The binder covers a mostly helical surface of a DUF4936 domain-containing protein from Aquaspirillaceae. A stretch near the N terminus presents alanines, glutamines and arginines, while a later stretch presents small hydrophobic side chains and a short loop containing an aspartate between two glycines. The binder is an antibody Fv, numbered sequentially along each chain. Every structure described here is computed, and every gain, loss or neutral result is an estimate rather than a measurement.

Target sequence: MLSLYVYYRVSPEQHAQRLAQWQALNRALAGRGAPTGQRQQRRDDASTWMEVYPDVPAGFEAAYRQALAAVDGDGQWQACRHEEWFVAGKEGD

Starting design: VH: QVQLVQSGAEVKKPGASVKVSCKAFGYTETVGFMHWVRQAPGQGLEWVGWIFLDAGLTNYAQKFQGRVTMTRDTSISTAYMELSRLRSDDTAVYYCARGVYDEGFKYIWGQGTMVTVSS VL: DIQMTQSPSSVSASVGDRVTIACRASESVSKMLNWYQQRPGKAPQLLIYAASKLQSGVPSRFSGSGSGTDFTLTINSLQPEDFATYYCQQGYGYYRTFGGGTKLEIK

Co-folded model of the target and the binder:
């Protein structure tokens, strides 16, 4: 199972538009049968946002790419997103 | 195939208003941004603003504040840009544009609408 | 508003040449920089987004680089269809702004 973590900076003046994009991204994901994510902010810096998509099913990345392109517009939101894909860590017993 | 088709050319007098339409065909649904960009004859590109089609939220370039209104009718997949109190320096081709995913990211443009403002 | 300055304003080149076009932002725009091509009488077309990513279907002879304030579009081995005007555009600020354009002419 993969998890996706996405972080980026959002200026105060962009806050409303980025929140609308985030909400629309979740609607576009849901419309494609994909899980929606959670939005978090850094405790000490409201201008740093984190999106969390834990334990996503096979096919999620394709749905995510399609949804993101639809809500991005001119590619600028994609440009600022730092995406990290994680698997479950290996542990002893 | 996603395509944006704009309304036809307009000739207006100073002080009038113009409303340009941009209709989406193909895979385009009700989400995402529609940008409006204009180009005066022989000049560069100028961003007018965007409308977020899903929620109707708008953002206009500062020079157009109070004169431009962007709207949409999601039932017919159409976005609109209305510019009021027209001046001769509003003469330009007006384009709509938006992002889509079609075997990768694409940013597609309407064919443009010429708006001529003359007395 | 973030001001975008392109240089040169025009350039003459021959088929097969390598051309580099510069774009400078008045403040950092991170990697939030697009490049557009516009042929005479046509709508603009996106070439590059996120400073360096090619739009689907754009030939690999186009490349972009840079981050922050200084960006470059490079066209390797110019083709006849590449003679056009090129614009950069930033998306970091609250408002989008375009550069003034660079006209690429055949010599």
């Amino acid at each position: 199972m993969l998890s996706l973590y996405v972080y980026y900076r959002v200026s105060p003046e962009q806050h409303a538009q980025r929140l609308a994009q985030w909400q629309a991204l979740n609607r576009a994901l849901a419309g494609r049968g994909a899980p929606t994510g959670q939005r978090q902010q850094r405790r000490d810096d409201a201008s740093t946002w984190m999106e969390v998509y834990p334990d996503v099913p096979a096919g999620f990345e394709a749905a995510y790419r399609q949804a993101l392109a639809a809500v991005d517009g001119d590619g600028q939101w994609q440009a600022c997103r730092h995406e990290e894909w994680f698997v479950a860590g290996k542990e002893g017993d | 195939q996603v395509q944006l088709v704009q309304s036809g050319a307009e000739v207006k007098k100073p002080g009038a208003s113009v409303k340009v339409s941009c209709k989406a065909f193909g895979y385009t649904e009700t989400v995402g941004f529609m940008h409006w960009v204009r180009q005066a004859p022989g000049q560069g590109l100028e961003w007018v603003g965007w409308i977020f089609l899903d929620a109707g939220l708008t953002n206009y370039a500062q020079k157009f504040q109070g004169r431009v209104t962007m709207t949409r009718d999601t039932s017919i997949s159409t976005a609109y840009m209305e510019l009021s109190r027209l001046r001769s320096d509003d003469t330009a081709v007006y384009y709509c544009a938006r992002g889509v995913y079609d075997e990768g990211f694409k940013y597609i443009w309407g064919q443009g609408t010429m708006v001529t403002v003359s007395s | 508003d973030i001001q975008m300055t392109q240089s040169p304003s025009s350039v003459s080149a021959s088929v097969g040449d390598r051309v580099t076009i510069a774009c400078r932002a008045s403040e950092s725009v991170s990697k939030m920089l697009n490049w557009y091509q516009q042929r005479p009488g046509k709508a603009p077309q996106l070439l590059i987004y996120a400073a360096s990513k090619l739009q689907s279907g754009v030939p690999s002879r186009f490349s972009g680089s840079g981050s922050g304030t200084d960006f470059t579009l490079t066209i390797n081995s110019l083709q006849p269809e590449d003679f056009a005007t090129y614009y950069c555009q930033q998306g970091y600020g609250y408002y989008r702004t375009f550069g003034g354009g660079t006209k690429l002419e055949i010599k």

The starting design is the first template, and a variant replaces the template only by ranking above it. At the outset, the heavy chain lies against target Q17 to R27 and R65 to G75. The light chain meets target E13 and Q14, the loop aspartate D74, and residues from there to C80.

Heavy-chain D54Q is expected to reduce affinity sharply. In the template, this CDR-H2 aspartate forms a salt bridge with target R27. Glutamine is polar but uncharged, so losing the charge pair is a plausible cause. The variant cannot be placed reliably on the target, which leaves its contacts unknown, and it is set aside.

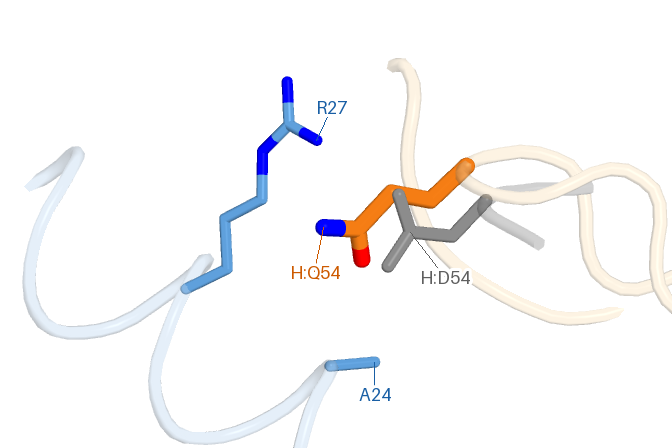
Heavy-chain D54Q near target A24 and R27, with the old side chain in gray, the new one in orange and target residues in blue. The close-ups each come from a single predicted structure, whose polar contacts are dashed; only those that persist from model to model count as bonds in the text.

With heavy-chain F33I + light-chain Y94N, predicted affinity rises substantially. The CDR-H1 phenylalanine lies against target Q21, V71, D72 and G73, of which isoleucine keeps only Q21. In CDR-L3, the tyrosine resting on target E13 gives way to an asparagine that hydrogen-bonds to the E13 backbone and touches Q14 and Q17. Light-chain Y92 loses its backbone hydrogen bond to target Q14. A better polar fit or relief of crowding could explain the gain, and both mutations enter the template.

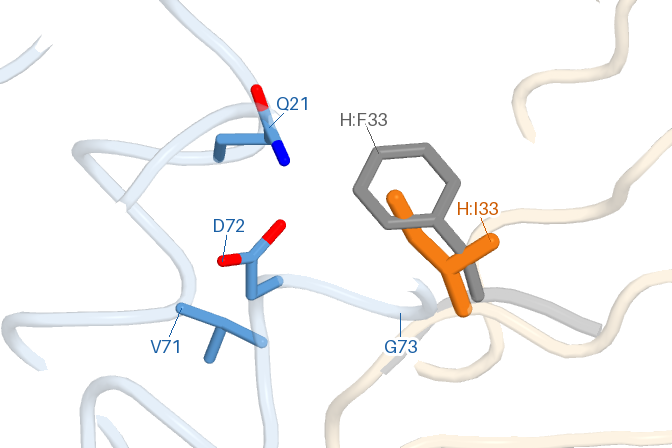
Heavy-chain F33I beside target Q21, V71, D72 and G73.

Heavy-chain I33Q + light-chain M32N ranks higher than that new template. Glutamine contacts target G73, where isoleucine meets Q21. In CDR-L1, methionine's contact with target C80 is exchanged for hydrogen bonds from asparagine to the backbone and side chain of target Q76. An amide can both donate and accept hydrogen bonds, which may suit this polar patch, although neither mutation is tested alone. Both are carried forward.

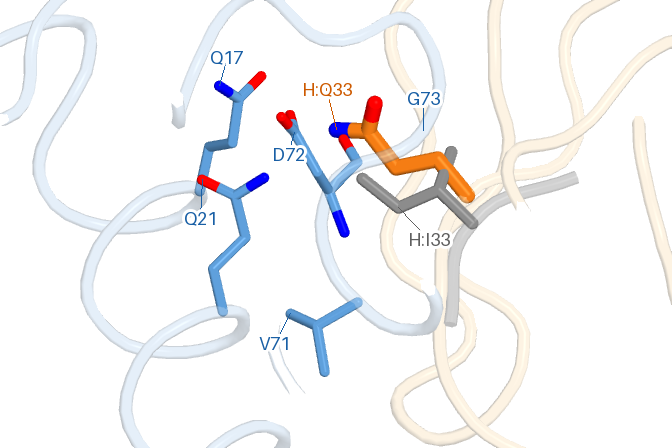
Heavy-chain I33Q among target Q17, Q21 and V71 to G73.

The modelled interaction gets weaker with heavy-chain V31M + light-chain N94H. Valine sits among target A24, A70 and V71, whereas the longer methionine reaches to R27 and A28. Histidine keeps the hydrogen bond to the target E13 backbone but leans on E13 instead of Q14. The target A70 backbone also switches partners, from heavy-chain R98 to the backbone of heavy-chain Q33. Vacating valine's small hydrophobic niche may contribute to the loss, and the template stays.

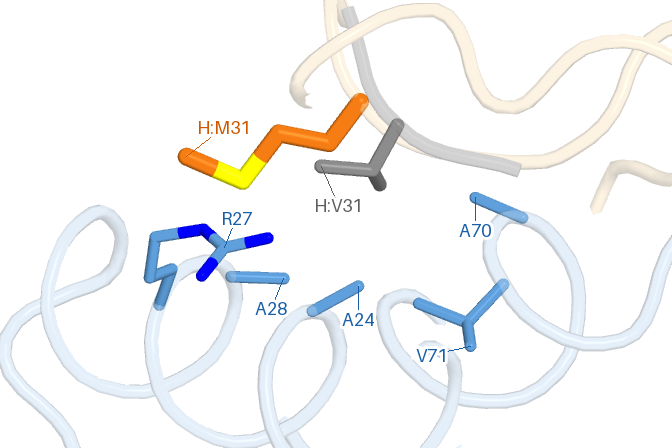
Heavy-chain V31M with target A24, R27, A28, A70 and V71.

Heavy-chain G32I + light-chain G91Y scores far below the template. Both glycines only graze the target, the heavy-chain one at A70 and V71 and the light-chain one at Q76. Large side chains could crowd the interface or distort the CDR loops, but the variant's binding geometry is too uncertain to show which, if either, occurs.

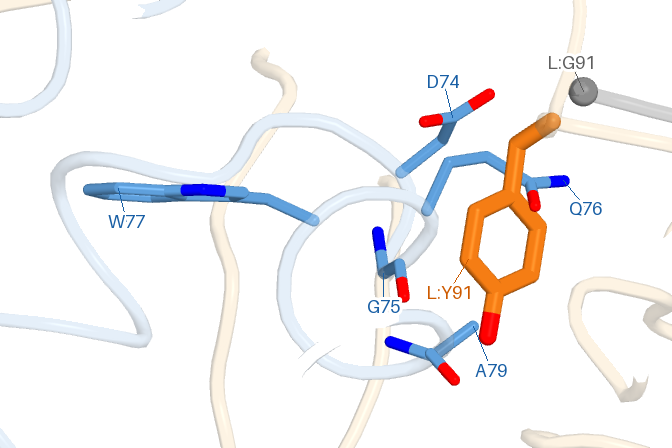
Light-chain G91Y, overlaid on the template's pose, near target D74 to W77 and A79.

For heavy-chain F105Y + light-chain N32W, predicted affinity falls steeply. The CDR-H3 tyrosine retains phenylalanine's contacts with target A69 and G75, trades D74 for Q78, and hydrogen-bonds to the G73 and G75 backbone. Tryptophan spreads over target Q76, A79 and C80 but gives up asparagine's hydrogen bonds to Q76. Nearby, light-chain K53 replaces light-chain A50 against target A79. The broader contact may be poor compensation for the lost polar bonds, though this pair alone cannot assign the cost.

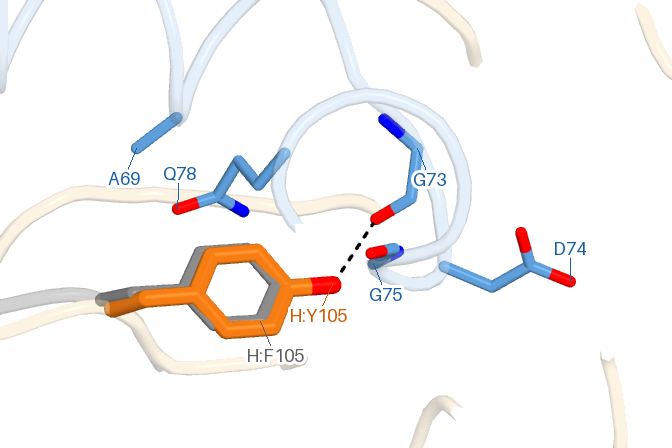
Heavy-chain F105Y against target A69, G73 to G75 and Q78.

Heavy-chain E29Q + R98Y ranks much lower than the template. Heavy-chain E29 forms a salt bridge with target R32 and touches A70, and glutamine keeps only the A70 contact. Heavy-chain R98 hydrogen-bonds to the target A70 backbone, whereas tyrosine merely brushes A70 and G73. Each mutation removes a polar interaction, so either or both could be responsible.

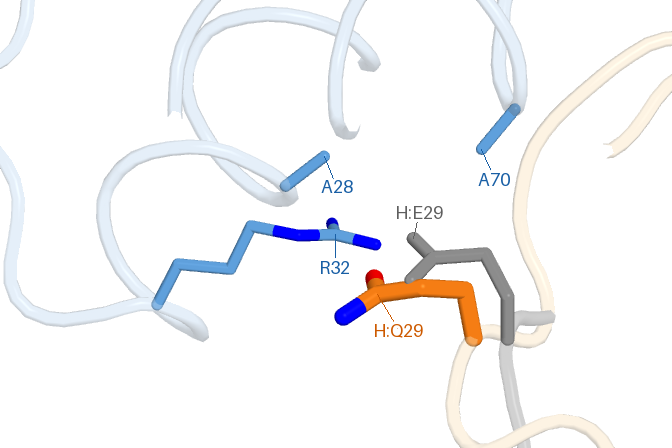
Heavy-chain E29Q near target A28, R32 and A70.

Heavy-chain F52M is expected to enhance affinity. Phenylalanine in CDR-H2 covers target A20, Q21 and A24, while methionine meets only A20 and Q21. The contacts alone do not explain the gain, but a flexible hydrophobic side chain may settle against this helix more easily than a rigid ring. The mutation joins the template.

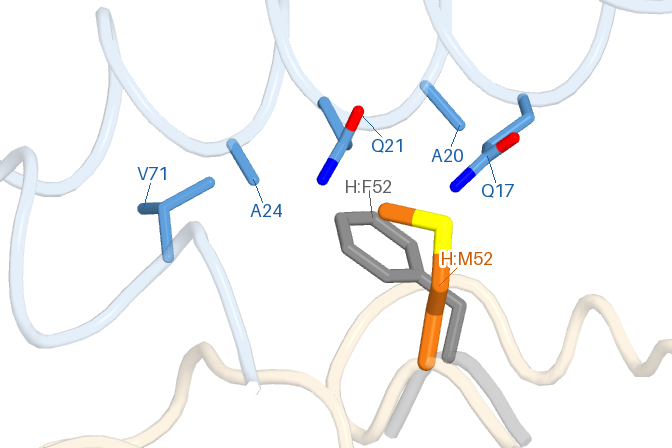
Heavy-chain F52M facing target Q17, A20, Q21, A24 and V71.

Light-chain G93I + R96Q scores below the updated template. Isoleucine makes fuller contact with target Q14 than glycine does, and light-chain Y92 regains its backbone hydrogen bond to that residue. Arginine's salt bridge with target D74 becomes a hydrogen bond from neutral glutamine, and its contact with target Q76 disappears. The lost charge pair probably outweighs the additions, and neither mutation is kept.

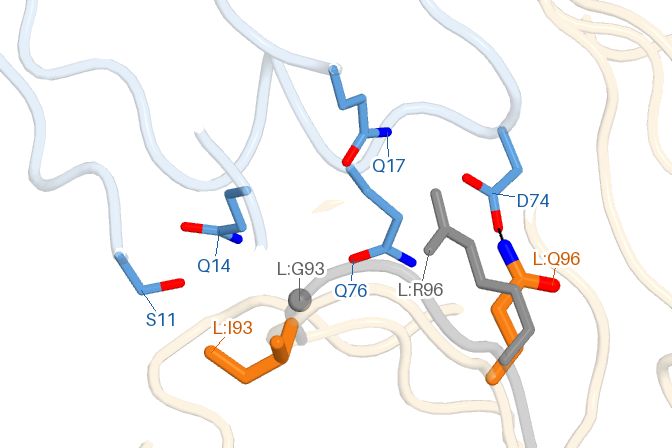
Light-chain G93I + R96Q with target S11, Q14, Q17, D74 and Q76.

Heavy-chain G99Y makes the modelled interaction much weaker. This CDR-H3 glycine bonds backbone to backbone with target G73. Tyrosine lies against target A69 and G73 without that hydrogen bond. Heavy-chain F105 gains contacts with target Q66 and A70, but heavy-chain E29 loses its salt bridge to target R32, and heavy-chain R98 its bond to target A70. The added bulk appears to prevent a close backbone approach and to disturb the neighbouring interactions.

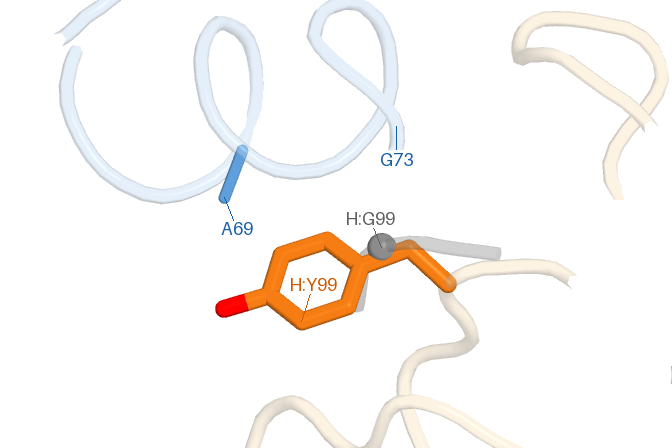
Heavy-chain G99Y beside target A69 and G73.

Heavy-chain W50Q + light-chain R96N is expected to reduce affinity greatly. Tryptophan rests against target Q17, which the replacement glutamine hardly reaches, although heavy-chain M52 and N59 pick up contacts there. Asparagine hydrogen-bonds to target D74 but lacks arginine's salt bridge and its contact with target Q76. A neutral amide again seems a poor substitute for the charge, and the missing aromatic surface may add to the cost.

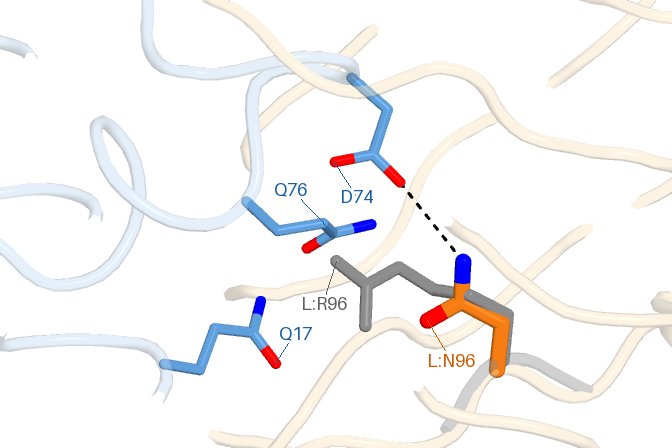
Light-chain R96N near target Q17, D74 and Q76.

Heavy-chain R98F + G99W ranks far lower than the template. Phenylalanine finds no lasting contact with the target, and tryptophan covers target A69 and G73 to G75. The original hydrogen bonds to the target A70 and G73 backbone are gone, and heavy-chain F105 loses contact with target D74 and G75. As with tyrosine at heavy-chain position 99, ring contacts seem unable to replace close backbone pairing.

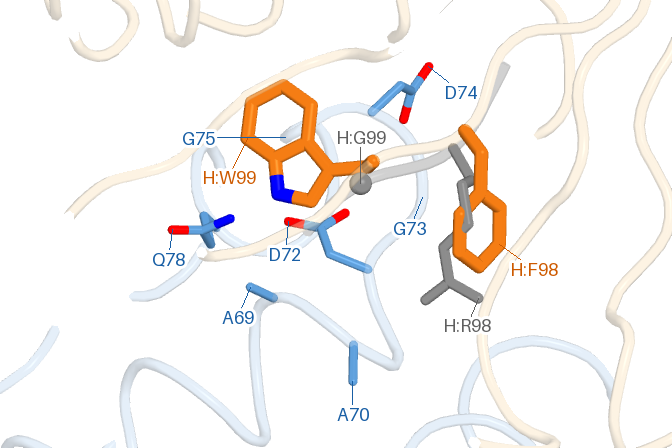
Heavy-chain R98F + G99W with target A69, A70, D72 to G75 and Q78.

Predicted affinity falls a long way with light-chain K31M + R96H. The template's lysine only skims target A79, whereas its arginine pairs with target D74 and lies against Q76. Histidine is shorter and mostly uncharged at neutral pH, which makes it the likelier cause. That inference rests on the template, since the variant yields no dependable model of the complex.

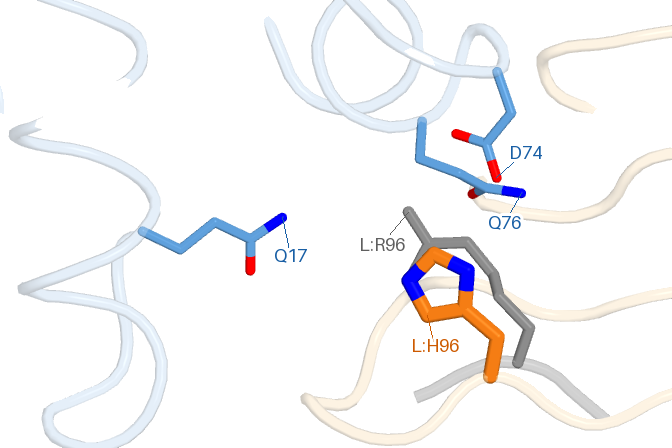
Light-chain R96H beside target Q17, D74 and Q76.

Heavy-chain V31I + light-chain R96Y scores far below the template. Isoleucine keeps valine's contacts with target A70 and V71 but loses A24. Tyrosine still touches target Q76 but offers D74 no salt bridge. Light-chain N94 also loses its hydrogen bond to the target E13 backbone. New contacts elsewhere, including a hydrogen bond from heavy-chain Q33 to target Q21, apparently fail to compensate.

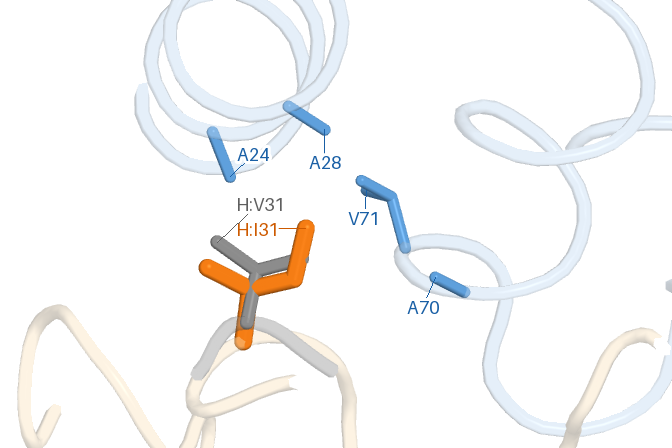
Heavy-chain V31I among target A24, A28, A70 and V71.

With heavy-chain Y107W + light-chain R96Y, the modelled interaction gets far weaker. In the template, both positions meet the target loop, the tyrosine against G73 and D74 and the arginine paired with D74. The variant's placement is too uncertain for contacts to be read. Every variant that replaces light-chain R96 has ranked lower, which suggests that its charge matters, although each includes a second mutation.

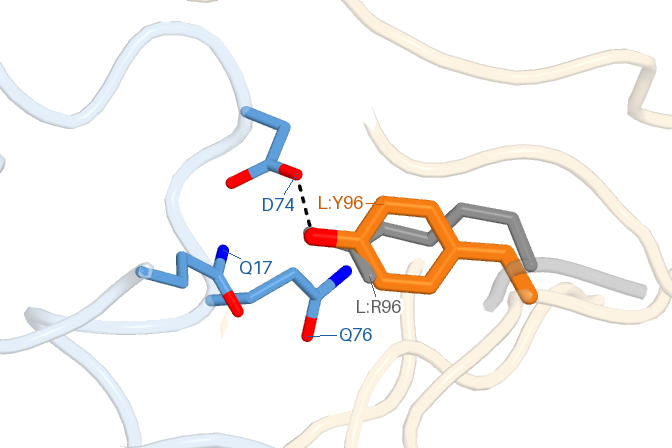
Light-chain R96Y with target Q17, D74 and Q76.

Heavy-chain M52P + D54R ranks much lower than the template. Proline gives up methionine's contacts with target A20 and Q21, scarcely reaches Q17, and may constrain CDR-H2. Arginine touches target R27, putting like charges together where there was a salt bridge. Alongside heavy-chain D54Q, this points to a preference for negative charge here, though proline's share of the loss is unknown.

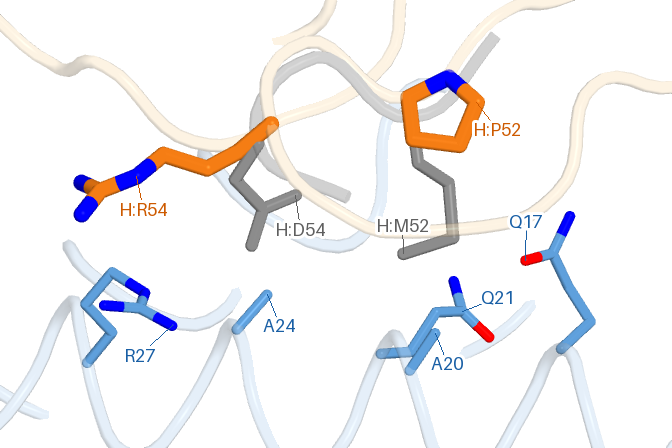
Heavy-chain M52P + D54R along target Q17, A20, Q21, A24 and R27.

Heavy-chain F105Y on its own leaves predicted affinity about unchanged. Tyrosine keeps the contacts with target A69 and G75, loses those with D74 and Q78, and adds hydrogen bonds to the G73 and G75 backbone. These changes seem to balance, and the template retains phenylalanine. The result implicates light-chain N32W in the earlier paired loss, with the caveat that the template has since acquired heavy-chain F52M.

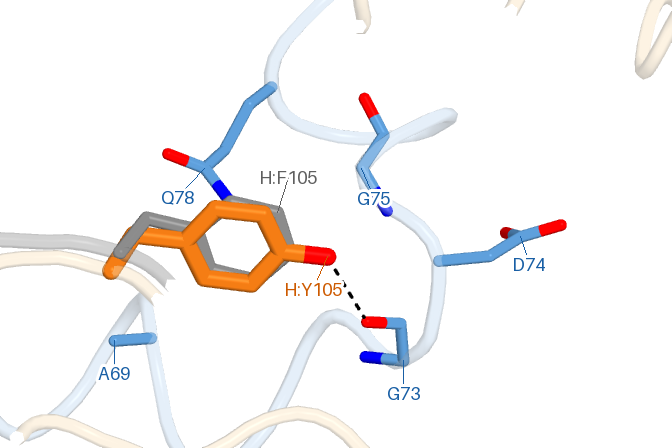
Heavy-chain F105Y near target A69, G73, D74, G75 and Q78.

Heavy-chain G32I + light-chain N94E ranks about level with the template and is not adopted. Isoleucine, like glycine, makes only marginal contact at target A70. Glutamate loses asparagine's hydrogen bond to target E13 and its contact with Q14, staying loosely near E13 and Q17. Among other shifts, heavy-chain V31 moves from target V71 toward R27 and A28, and heavy-chain W50 leaves target Q17. A new backbone hydrogen bond between heavy-chain Q33 and target A70 may offset the losses. Since heavy-chain G32I is tolerated here, light-chain G91Y is the likelier liability in their earlier pairing.

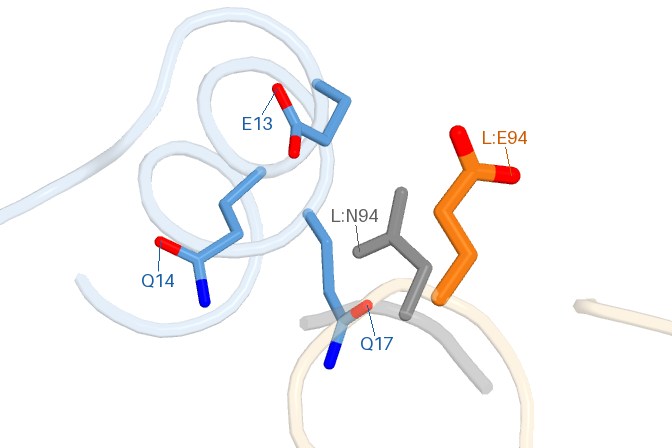
Light-chain N94E beside target E13, Q14 and Q17.

The best design overall carries heavy-chain F33Q + F52M and light-chain M32N + Y94N. It ranks far higher than the starting design, and its interface is predicted with confidence.

Final design: VH: QVQLVQSGAEVKKPGASVKVSCKAFGYTETVGQMHWVRQAPGQGLEWVGWIMLDAGLTNYAQKFQGRVTMTRDTSISTAYMELSRLRSDDTAVYYCARGVYDEGFKYIWGQGTMVTVSS VL: DIQMTQSPSSVSASVGDRVTIACRASESVSKNLNWYQQRPGKAPQLLIYAASKLQSGVPSRFSGSGSGTDFTLTINSLQPEDFATYYCQQGYGNYRTFGGGTKLEIK

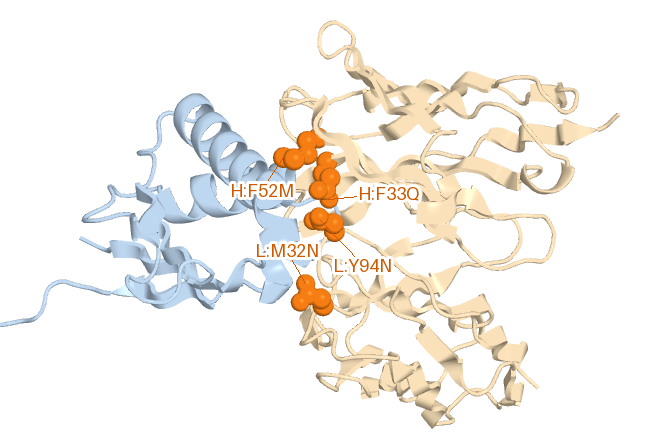
The final complex, with the target in pale blue, the binder in pale orange and side chains that differ from the start as orange spheres.

The predictions favor a binder that complements this target's charges and approaches its loop closely. The preferred charge partners are heavy-chain D54 for target R27, light-chain R96 for target D74 and heavy-chain E29 for target R32, with only the first supported by a single mutation. Heavy-chain position 99 is best left as glycine, bonded to the target G73 backbone, with heavy-chain R98 reaching the target A70 backbone. Heavy-chain position 105 accepts phenylalanine or tyrosine.

Against the alanine-rich helical surface, the predictions favor modest hydrophobic side chains: methionine at heavy-chain position 52 and, less certainly, valine at heavy-chain position 31. Paired mutations support glutamine at heavy-chain position 33 beside target G73, asparagine at light-chain position 32 for target Q76, and asparagine at light-chain position 94 for the target E13 backbone, though that last bond appears dispensable in some settings. The changes to avoid are neutralizing or reversing the charge partners, adding a bulky ring at heavy-chain position 99, and probably placing large aromatics at light-chain positions 32 and 91.